Interviewer: The target is a DUF3168 domain-containing protein from Hyphomicrobiales: MSHDAGSQLLAALRARLVADAALEALLGGPGRIHDGPPRDAALPYLAIDTVAGRPIGGVGLDLVEHEIVVSAWSRAGGKREALALADRVDLSLAETPPAPAGHRLVSLRLDRRDARLARDRVTAIATLTFRAVTEAP

The starting minibinder is: MKRVREFMKKIAEETKGLSSKERFELFKKRFREYVEKRSDNPKVKKLAEQLIAEAKILMLMVEIPDDDKQDLMTLRFIAEKFEEKAKKLD

Co-folded model of the target and the binder:
């Protein structure tokens, strides 16, 4: 069986956020956290994407660096709801780091945070970009 | 890993409020002292220096704001890997 560090990190990150009751309350219920961009999803929602990792370890360590993007999408008017969701995501992951199966999460650092309105000028998107390092024992 | 937990508790206390660079430099000094007390074996000392180099890469070569908690998690990872690998050299 092939175990990709990025796939396990994505699964663990999603599992952590699904388990966060405060985040679920802000989202208005379950089923609002998606793996990649969803089709016709109810708003607000979160979408999680990972970019393929790059090996960075030295001798004797199997370390992979990952870029992870979490976006919060909202049509509540303005950017406030999307930013509140993003803030909760950041806090949730800081409180309880993801536990990727078969790997160790060495670090998960927030690289960048922004928010914008989509082309329709009604949908708000808040984006968190994280940098993570995993170790395969 | 009782020794690692005690060591890292001291690192957290001594580096409170320091920048990531200052925290790394203090860790490096204290970790070398920790390693000297652990073993006289040249292979163990070489392992420690390799892991210090990895800590620098993991902690200081990223253009991201300082994060005390993530710094300490990274340094704990390094100290734990040291003990894990040093056991195989004893």
């Amino acid at each position: 069986m092939s175990h990709d560090a990025g796939s396990q990190l994505l699964a663990a990150l999603r599992a952590r956020l699904v388990a966060d009751a405060a985040l679920e309350a802000l989202l208005g219920g379950p089923g609002r956290i998606h793996d990649g961009p969803p089709r016709d999803a109810a708003l607000p929602y979160l979408a999680i994407d990972t970019v393929a990792g790059r090996p960075i370890g030295g001798v004797g360590l199997d370390l992979v660096e990952h870029e992870i993007v979490v976006s919060a999408w909202s049509r509540a008017g303005g950017k406030r709801e999307a930013l509140a969701l993003a803030d909760r995501v950041d806090l949730s992951l800081a409180e309880t780091p993801p536990a990727p199966a078969g790997h160790r999460l060495v670090s998960l650092r927030l690289d960048r945070r922004d928010a914008r309105l989509a082309r329709d000028r009604v949908t708000a998107i808040a984006t968190l970009t994280f940098r993570a390092v995993t170790e395969a024992p | 890993m009782k020794r690692v937990r005690e060591f890292m508790k001291k690192i957290a206390e001594e580096t409170k409020g320091l920048s990531s660079k200052e925290r790394f430099e203090l860790f490096k000094k204290r970790f070398r002292e920790y390693v000297e007390k652990r073993s006289d074996n040249p292979k163990v000392k070489k392992l420690a220096e390799q892991l210090i180099a990895e800590a620098k890469i993991l902690m200081l070569m990223v253009e991201i704001p300082d994060d005390d908690k993530q710094d300490l998690m990274t340094l704990r990872f390094i100290a734990e890997k040291f003990e894990e690998k040093a056991k195989k050299l004893d």

Designer: All structures and binding effects here are computed predictions, not measurements.

Interviewer: Characterise the first round, binder mutations I64V and T74I.

Designer: Predicted binding is greatly impaired, so the start remains the parent. Loop residue Ile64 rests against the target's Arg109, Asp111 and Arg131; the shorter valine keeps only Arg109. Ile74, in helix 4, meets target Ser107, but binder Asp71 loses its salt bridge to Arg109.

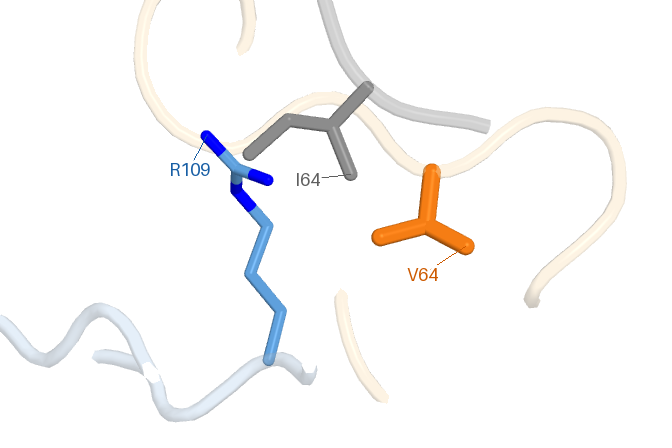
I64V near target Arg109, with the old binder overlaid on the new pose (old side chain gray, new orange, target residues blue). In every panel, a dashed line is a polar contact in that particular model; the text goes by what most predictions agree on, which may be fewer bonds.

Interviewer: Do P65S and F77Y diminish binding?

Designer: Yes, sharply in the prediction, with no reliable pose. Binder Pro65 only grazes the target, but Phe77 in helix 4 lies against target Leu61, Leu63, Arg104, Val106 and Glu135. That partly greasy patch may have no room for tyrosine's hydroxyl.

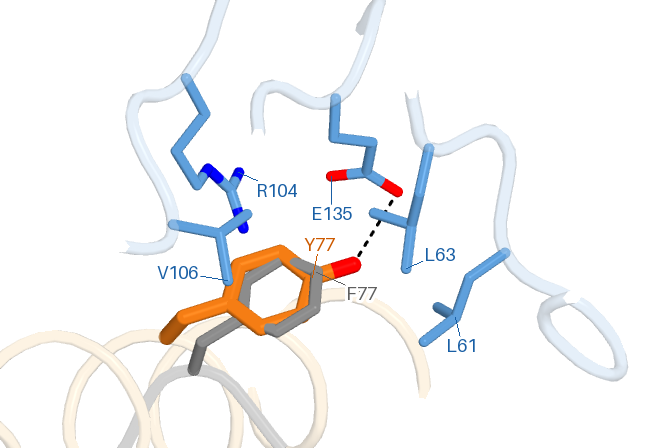
F77Y beside target Leu61, Leu63, Arg104, Val106 and Glu135.

Interviewer: After K69Y and D71L, does binding go down?

Designer: Yes, predicted binding plunges, and the binder's placement is uncertain. In the parent, Lys69 hydrogen-bonds to the backbone of target Ala94, and Asp71 pairs with target Arg109. Both replacements remove a charge, and either could be responsible.

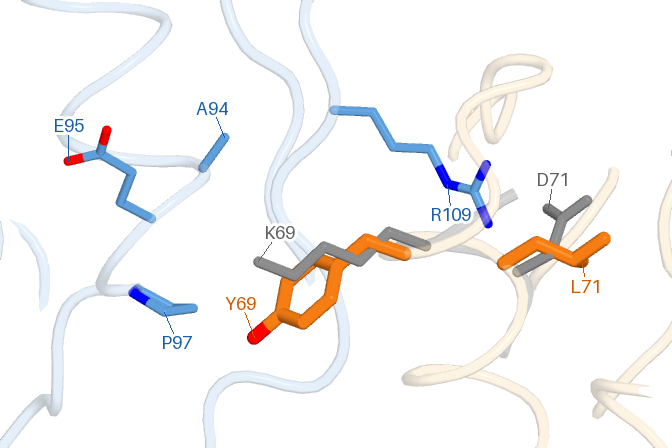
K69Y and D71L overlaid on the parent's pose, near target Ala94 and Arg109.

Interviewer: Estimate the effect of R5N, E54L and I57K.

Designer: Predicted binding improves, making this the parent. In helix 3, Glu54 only skims the target, whereas leucine settles against target Leu63, plausibly suiting that nonpolar surface better than a charge. Lys57 gains contact with target Ile56, while position 5 stays off the interface. Their contributions cannot be separated.

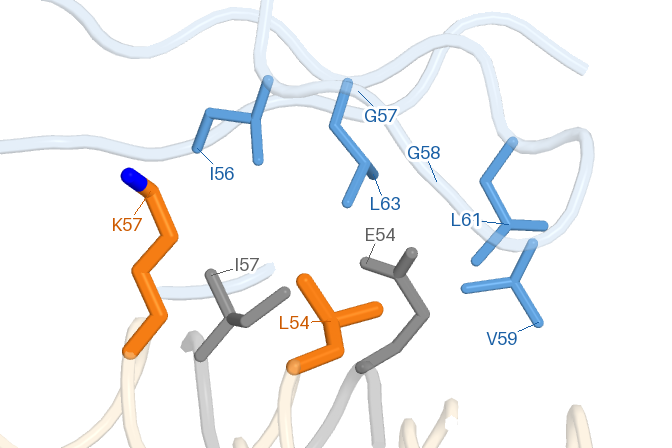
E54L and I57K near target Ile56, Val59, Leu61 and Leu63.

Interviewer: Does the Q50L, L58Q variant bind less well than the parent?

Designer: Yes, far less well in the model. Either residue at 50 touches target Val59. Gln58 keeps the backbone hydrogen bond to target Arg109 but loses leucine's contact with Val133, perhaps because an amide suits that nonpolar neighbour poorly.

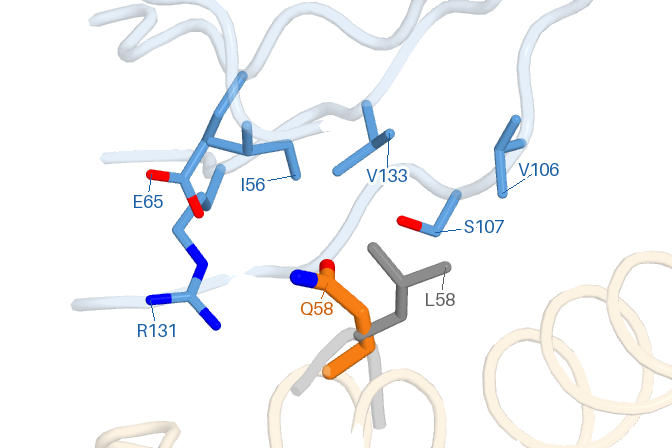
L58Q near target Ile56, Val106 and Val133.

Interviewer: Describe how the M59D, T74W, F77R variant compares.

Designer: It is predicted to bind much more weakly, without a dependable pose. Binder Met59 has little contact to lose, but tryptophan displaces Thr74, which now hydrogen-bonds to target Arg109, and arginine puts a positive charge beside target Arg104.

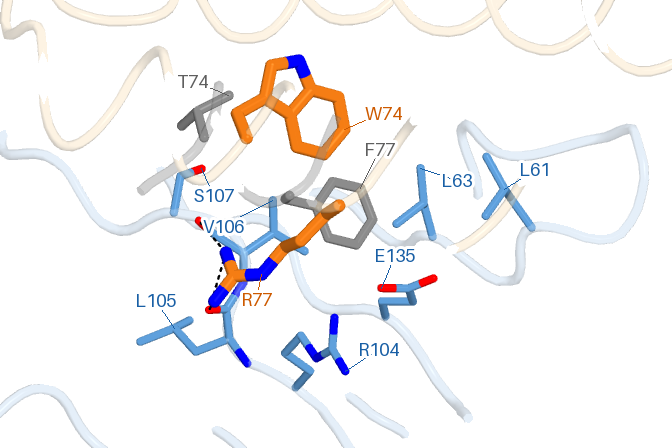
F77R and T74W near target Leu63, Arg104, Val106 and Ser107.

Interviewer: Characterise F77R with K81P.

Designer: Modelled binding is severely impaired, and no convincing complex forms. Besides Phe77, this removes Lys81, which leans on target Leu61 and forms a salt bridge with Glu135. Proline may also distort helix 4.

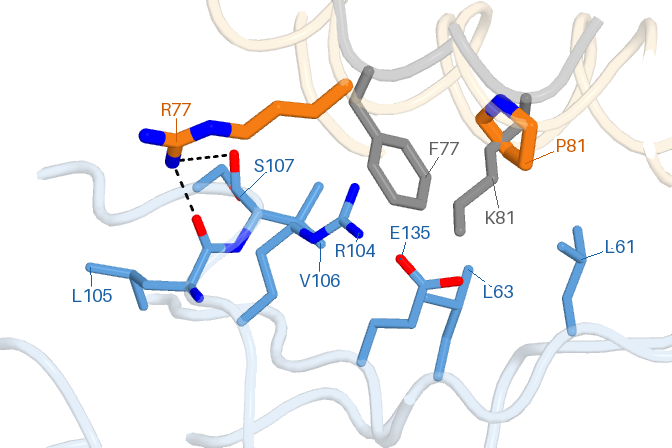
F77R and K81P near target Leu61, Arg104 and Glu135.

Interviewer: Is binding diminished by L58Y and V62L?

Designer: Yes, predicted binding is diminished. Tyr58 keeps target Val133 and reaches Ile56, but loses the backbone bond to Arg109. In the binder's loop, Leu62 gives up valine's contacts with target Arg109, Asp111 and Arg131. The larger residues may shift this stretch.

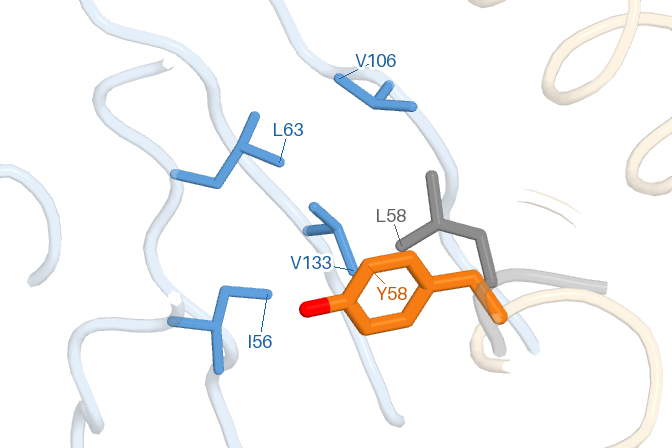
L58Y near target Ile56, Leu63 and Val133.

Interviewer: Does binding fall with D71V and F77T?

Designer: Yes, steeply in the prediction, leaving the pose unresolved. Valine cannot form a salt bridge with target Arg109, and threonine is probably too small to cover Phe77's patch.

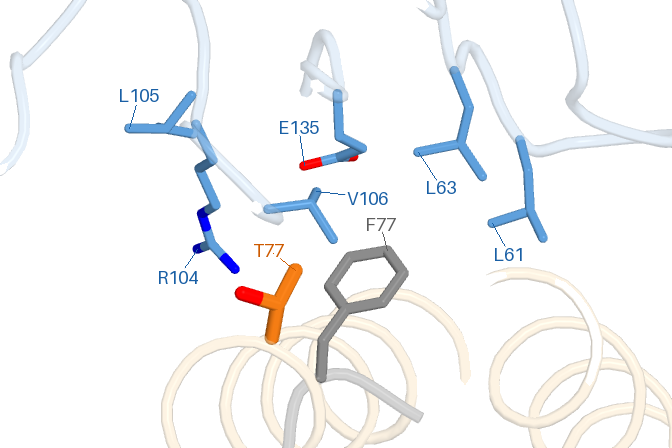
F77T near target Leu61, Leu63 and Val106.

Interviewer: Estimate what I64W and K81L do.

Designer: They likely impair binding badly. Where Ile64 now touches target Leu110 and Asp111, tryptophan spreads across Arg109, Asp111 and Arg131. Leu81 keeps target Leu61 but cannot pair with Glu135, a loss that may outweigh the broader loop contact.

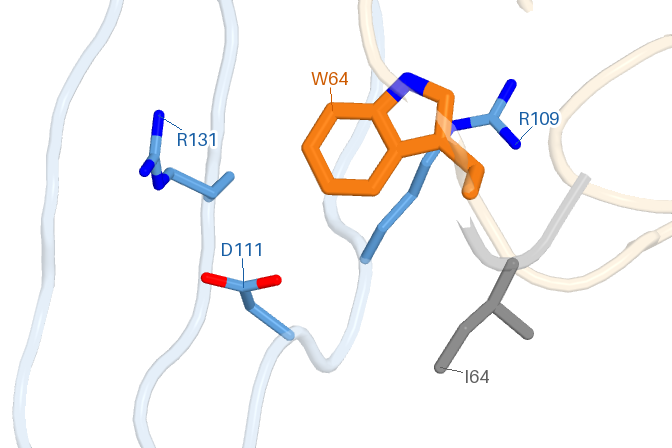
I64W near target Arg109, Asp111 and Arg131, with the old binder overlaid on the new pose.

Interviewer: Do E63G and I64V make it bind less well?

Designer: No, it is predicted to bind better and becomes the parent. Gly63 loses the backbone bond to target Asp111, while Val64 moves onto Arg109 and Arg131, and binder Pro65 meets Asp111. Glycine may loosen the loop and remove an acid near Asp111. I64V also appears in the first round's setback, so context seems to matter.

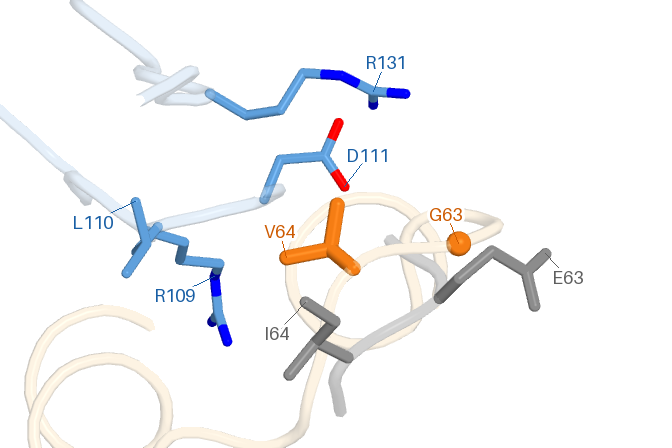
I64V and E63G near target Arg109, Asp111 and Arg131, with the old binder overlaid on the new pose.

Interviewer: Describe how M1N with V64K binds.

Designer: More tightly than the parent in the model, so both carry forward. Position 1 makes no lasting target contact. Lys64 trades valine's arginine contacts for a backbone-to-backbone hydrogen bond with target Leu110, and binder Val62 gains target Glu65 and Val133. This suggests a better-seated loop.

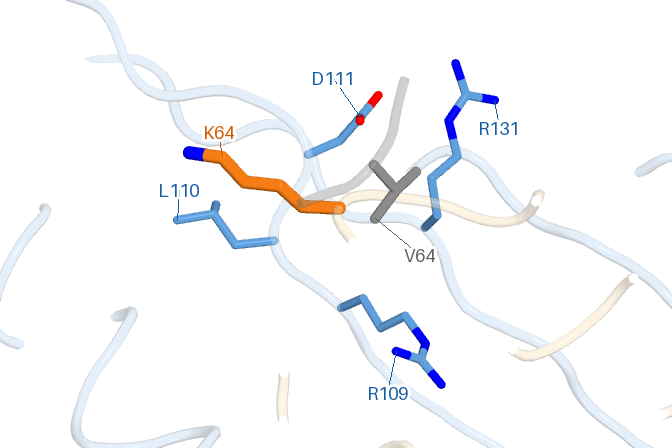
V64K near target Arg109, Leu110, Asp111 and Arg131.

Interviewer: Characterise F77Q with K81E.

Designer: Predicted binding is heavily impaired, with no trustworthy pose. Glutamine replaces the aromatic ring with a polar group, and glutamate probably repels target Glu135, which Lys81 attracts.

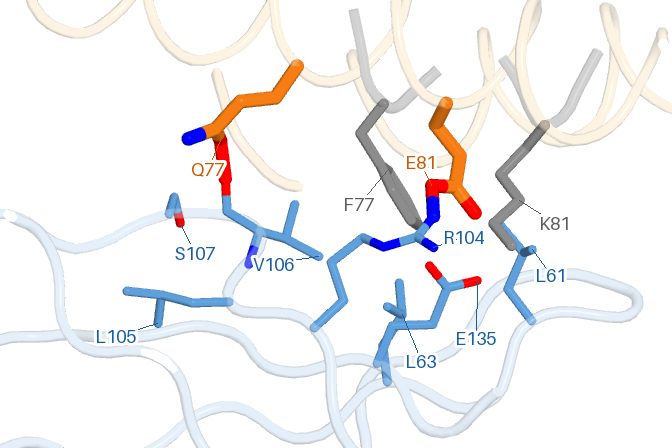
F77Q and K81E near target Leu61, Val106 and Glu135.

Interviewer: Is binding diminished with G63E, K64I and T74I?

Designer: Yes, greatly, by the prediction. The restored Glu63 and Ile64 only brush target Asp111, and the bond to Leu110 disappears. Ile74 touches target Ser107 but lacks threonine's hydroxyl for bonding to Arg109.

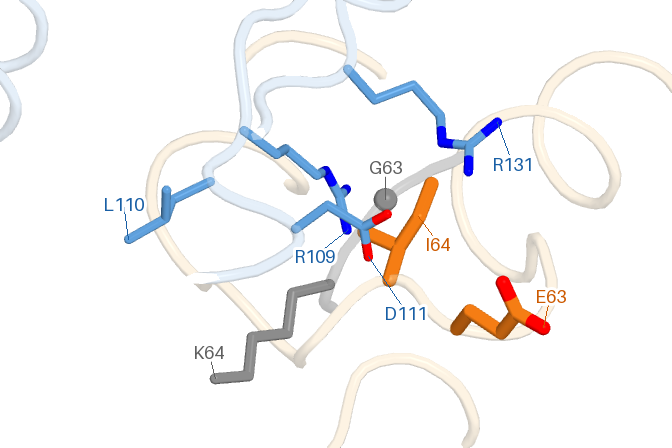
K64I and G63E near target Leu110 and Asp111.

Interviewer: Does binding drop after Q50S, L54Y and E80R?

Designer: Yes, computed binding drops a long way. Tyr54 keeps target Leu63, adds Gly57 and Leu61, and hydrogen-bonds to Gly58's backbone. However, Ser50 lets go of target Val59, and reversing Glu80's charge breaks its salt bridge with target Arg104.

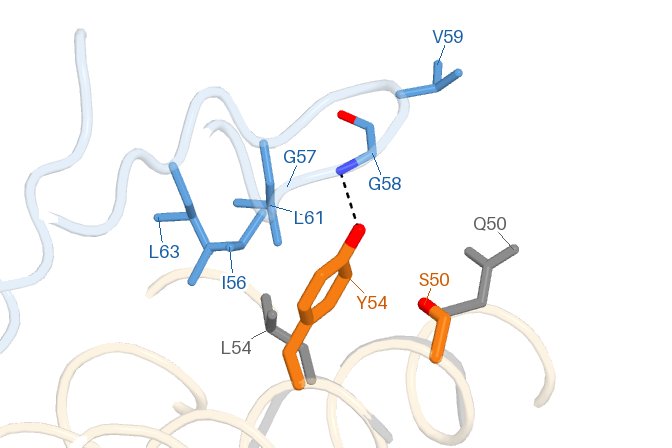
L54Y and Q50S near target Gly58, Val59, Leu61 and Leu63.

Interviewer: Estimate the effect of G63Q, P65D and Q70N.

Designer: They likely impair binding. Asn70 preserves glutamine's contacts, including the hydrogen bond to target Leu108's backbone, and adds Ser107. Binder positions 63 and 65 lose their faint contacts, and Lys64 loses target Leu110, so the loop is the likelier cause.

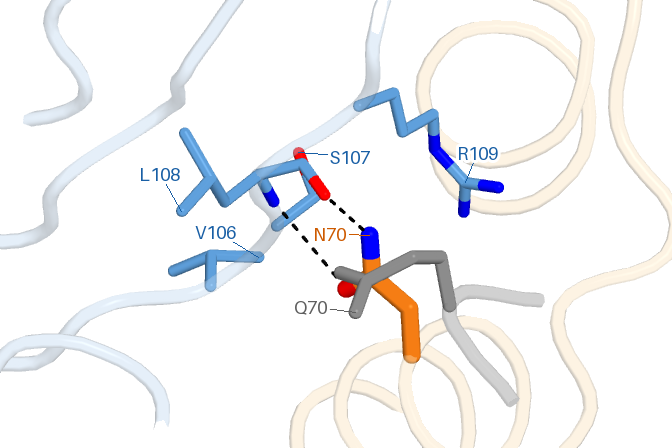
Q70N near target Ser107, Leu108 and Arg109.

Interviewer: Does the P65W, K85T variant bind less well?

Designer: Yes, far less well, as modelled. Proline hardly reaches the target, whereas Trp65 lies against target Leu110, but Lys64's bond there disappears. Thr85, in helix 4, loses lysine's contacts with target Val59 and Leu61, including a hydrogen bond to Val59's backbone.

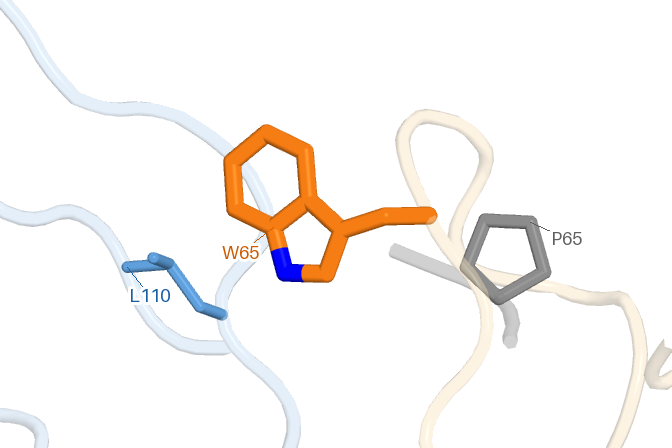
P65W near target Leu110, with the old binder overlaid on the new pose.

Interviewer: Which design is best overall?

Designer: The one carrying M1N, R5N, E54L, I57K, E63G and I64K, predicted to bind far better than the start, with a confidently modelled interface: NKRVNEFMKKIAEETKGLSSKERFELFKKRFREYVEKRSDNPKVKKLAEQLIALAKKLMLMVGKPDDDKQDLMTLRFIAEKFEEKAKKLD

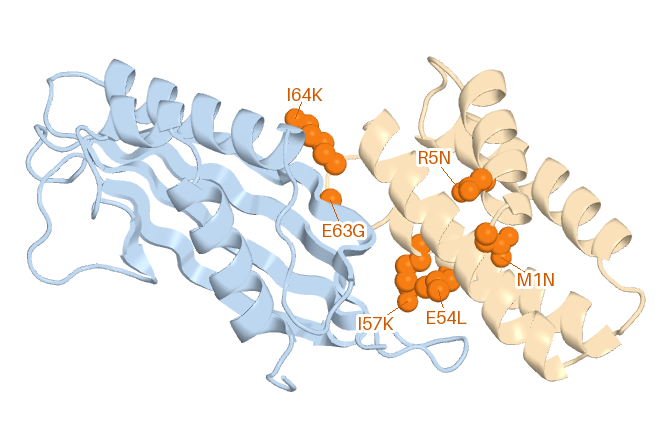
The final complex, target pale blue and binder pale orange, with side chains that differ from the start as orange spheres.

Interviewer: What does this target want from a binder?

Designer: Mutations come in groups, so individual roles are inferred. The predictions favor nonpolar cover for its hydrophobic surface: binder Phe77 over target Leu61, Leu63 and Val106, Leu54 on Leu63, and Leu58 and Val62 on Val133. Binder Gln50, Leu51 and Lys57 add contact with target Val59 and Ile56.

Around that, they favor complementary charges: binder Asp71 with target Arg109, Glu80 with Arg104, and Lys81 with Glu135. Hydrogen bonds link binder Thr74 to target Arg109, and binder Lys69, Gln70 and Lys85 to the target backbone. In the loop, they favor Gly63 with Lys64, whose backbone meets target Leu110.

They argue against enlarging binder positions 62 and 65, or removing or reversing the paired charges. Above all, they favor keeping Phe77: every variant replacing it, even with tyrosine, loses a reliable pose.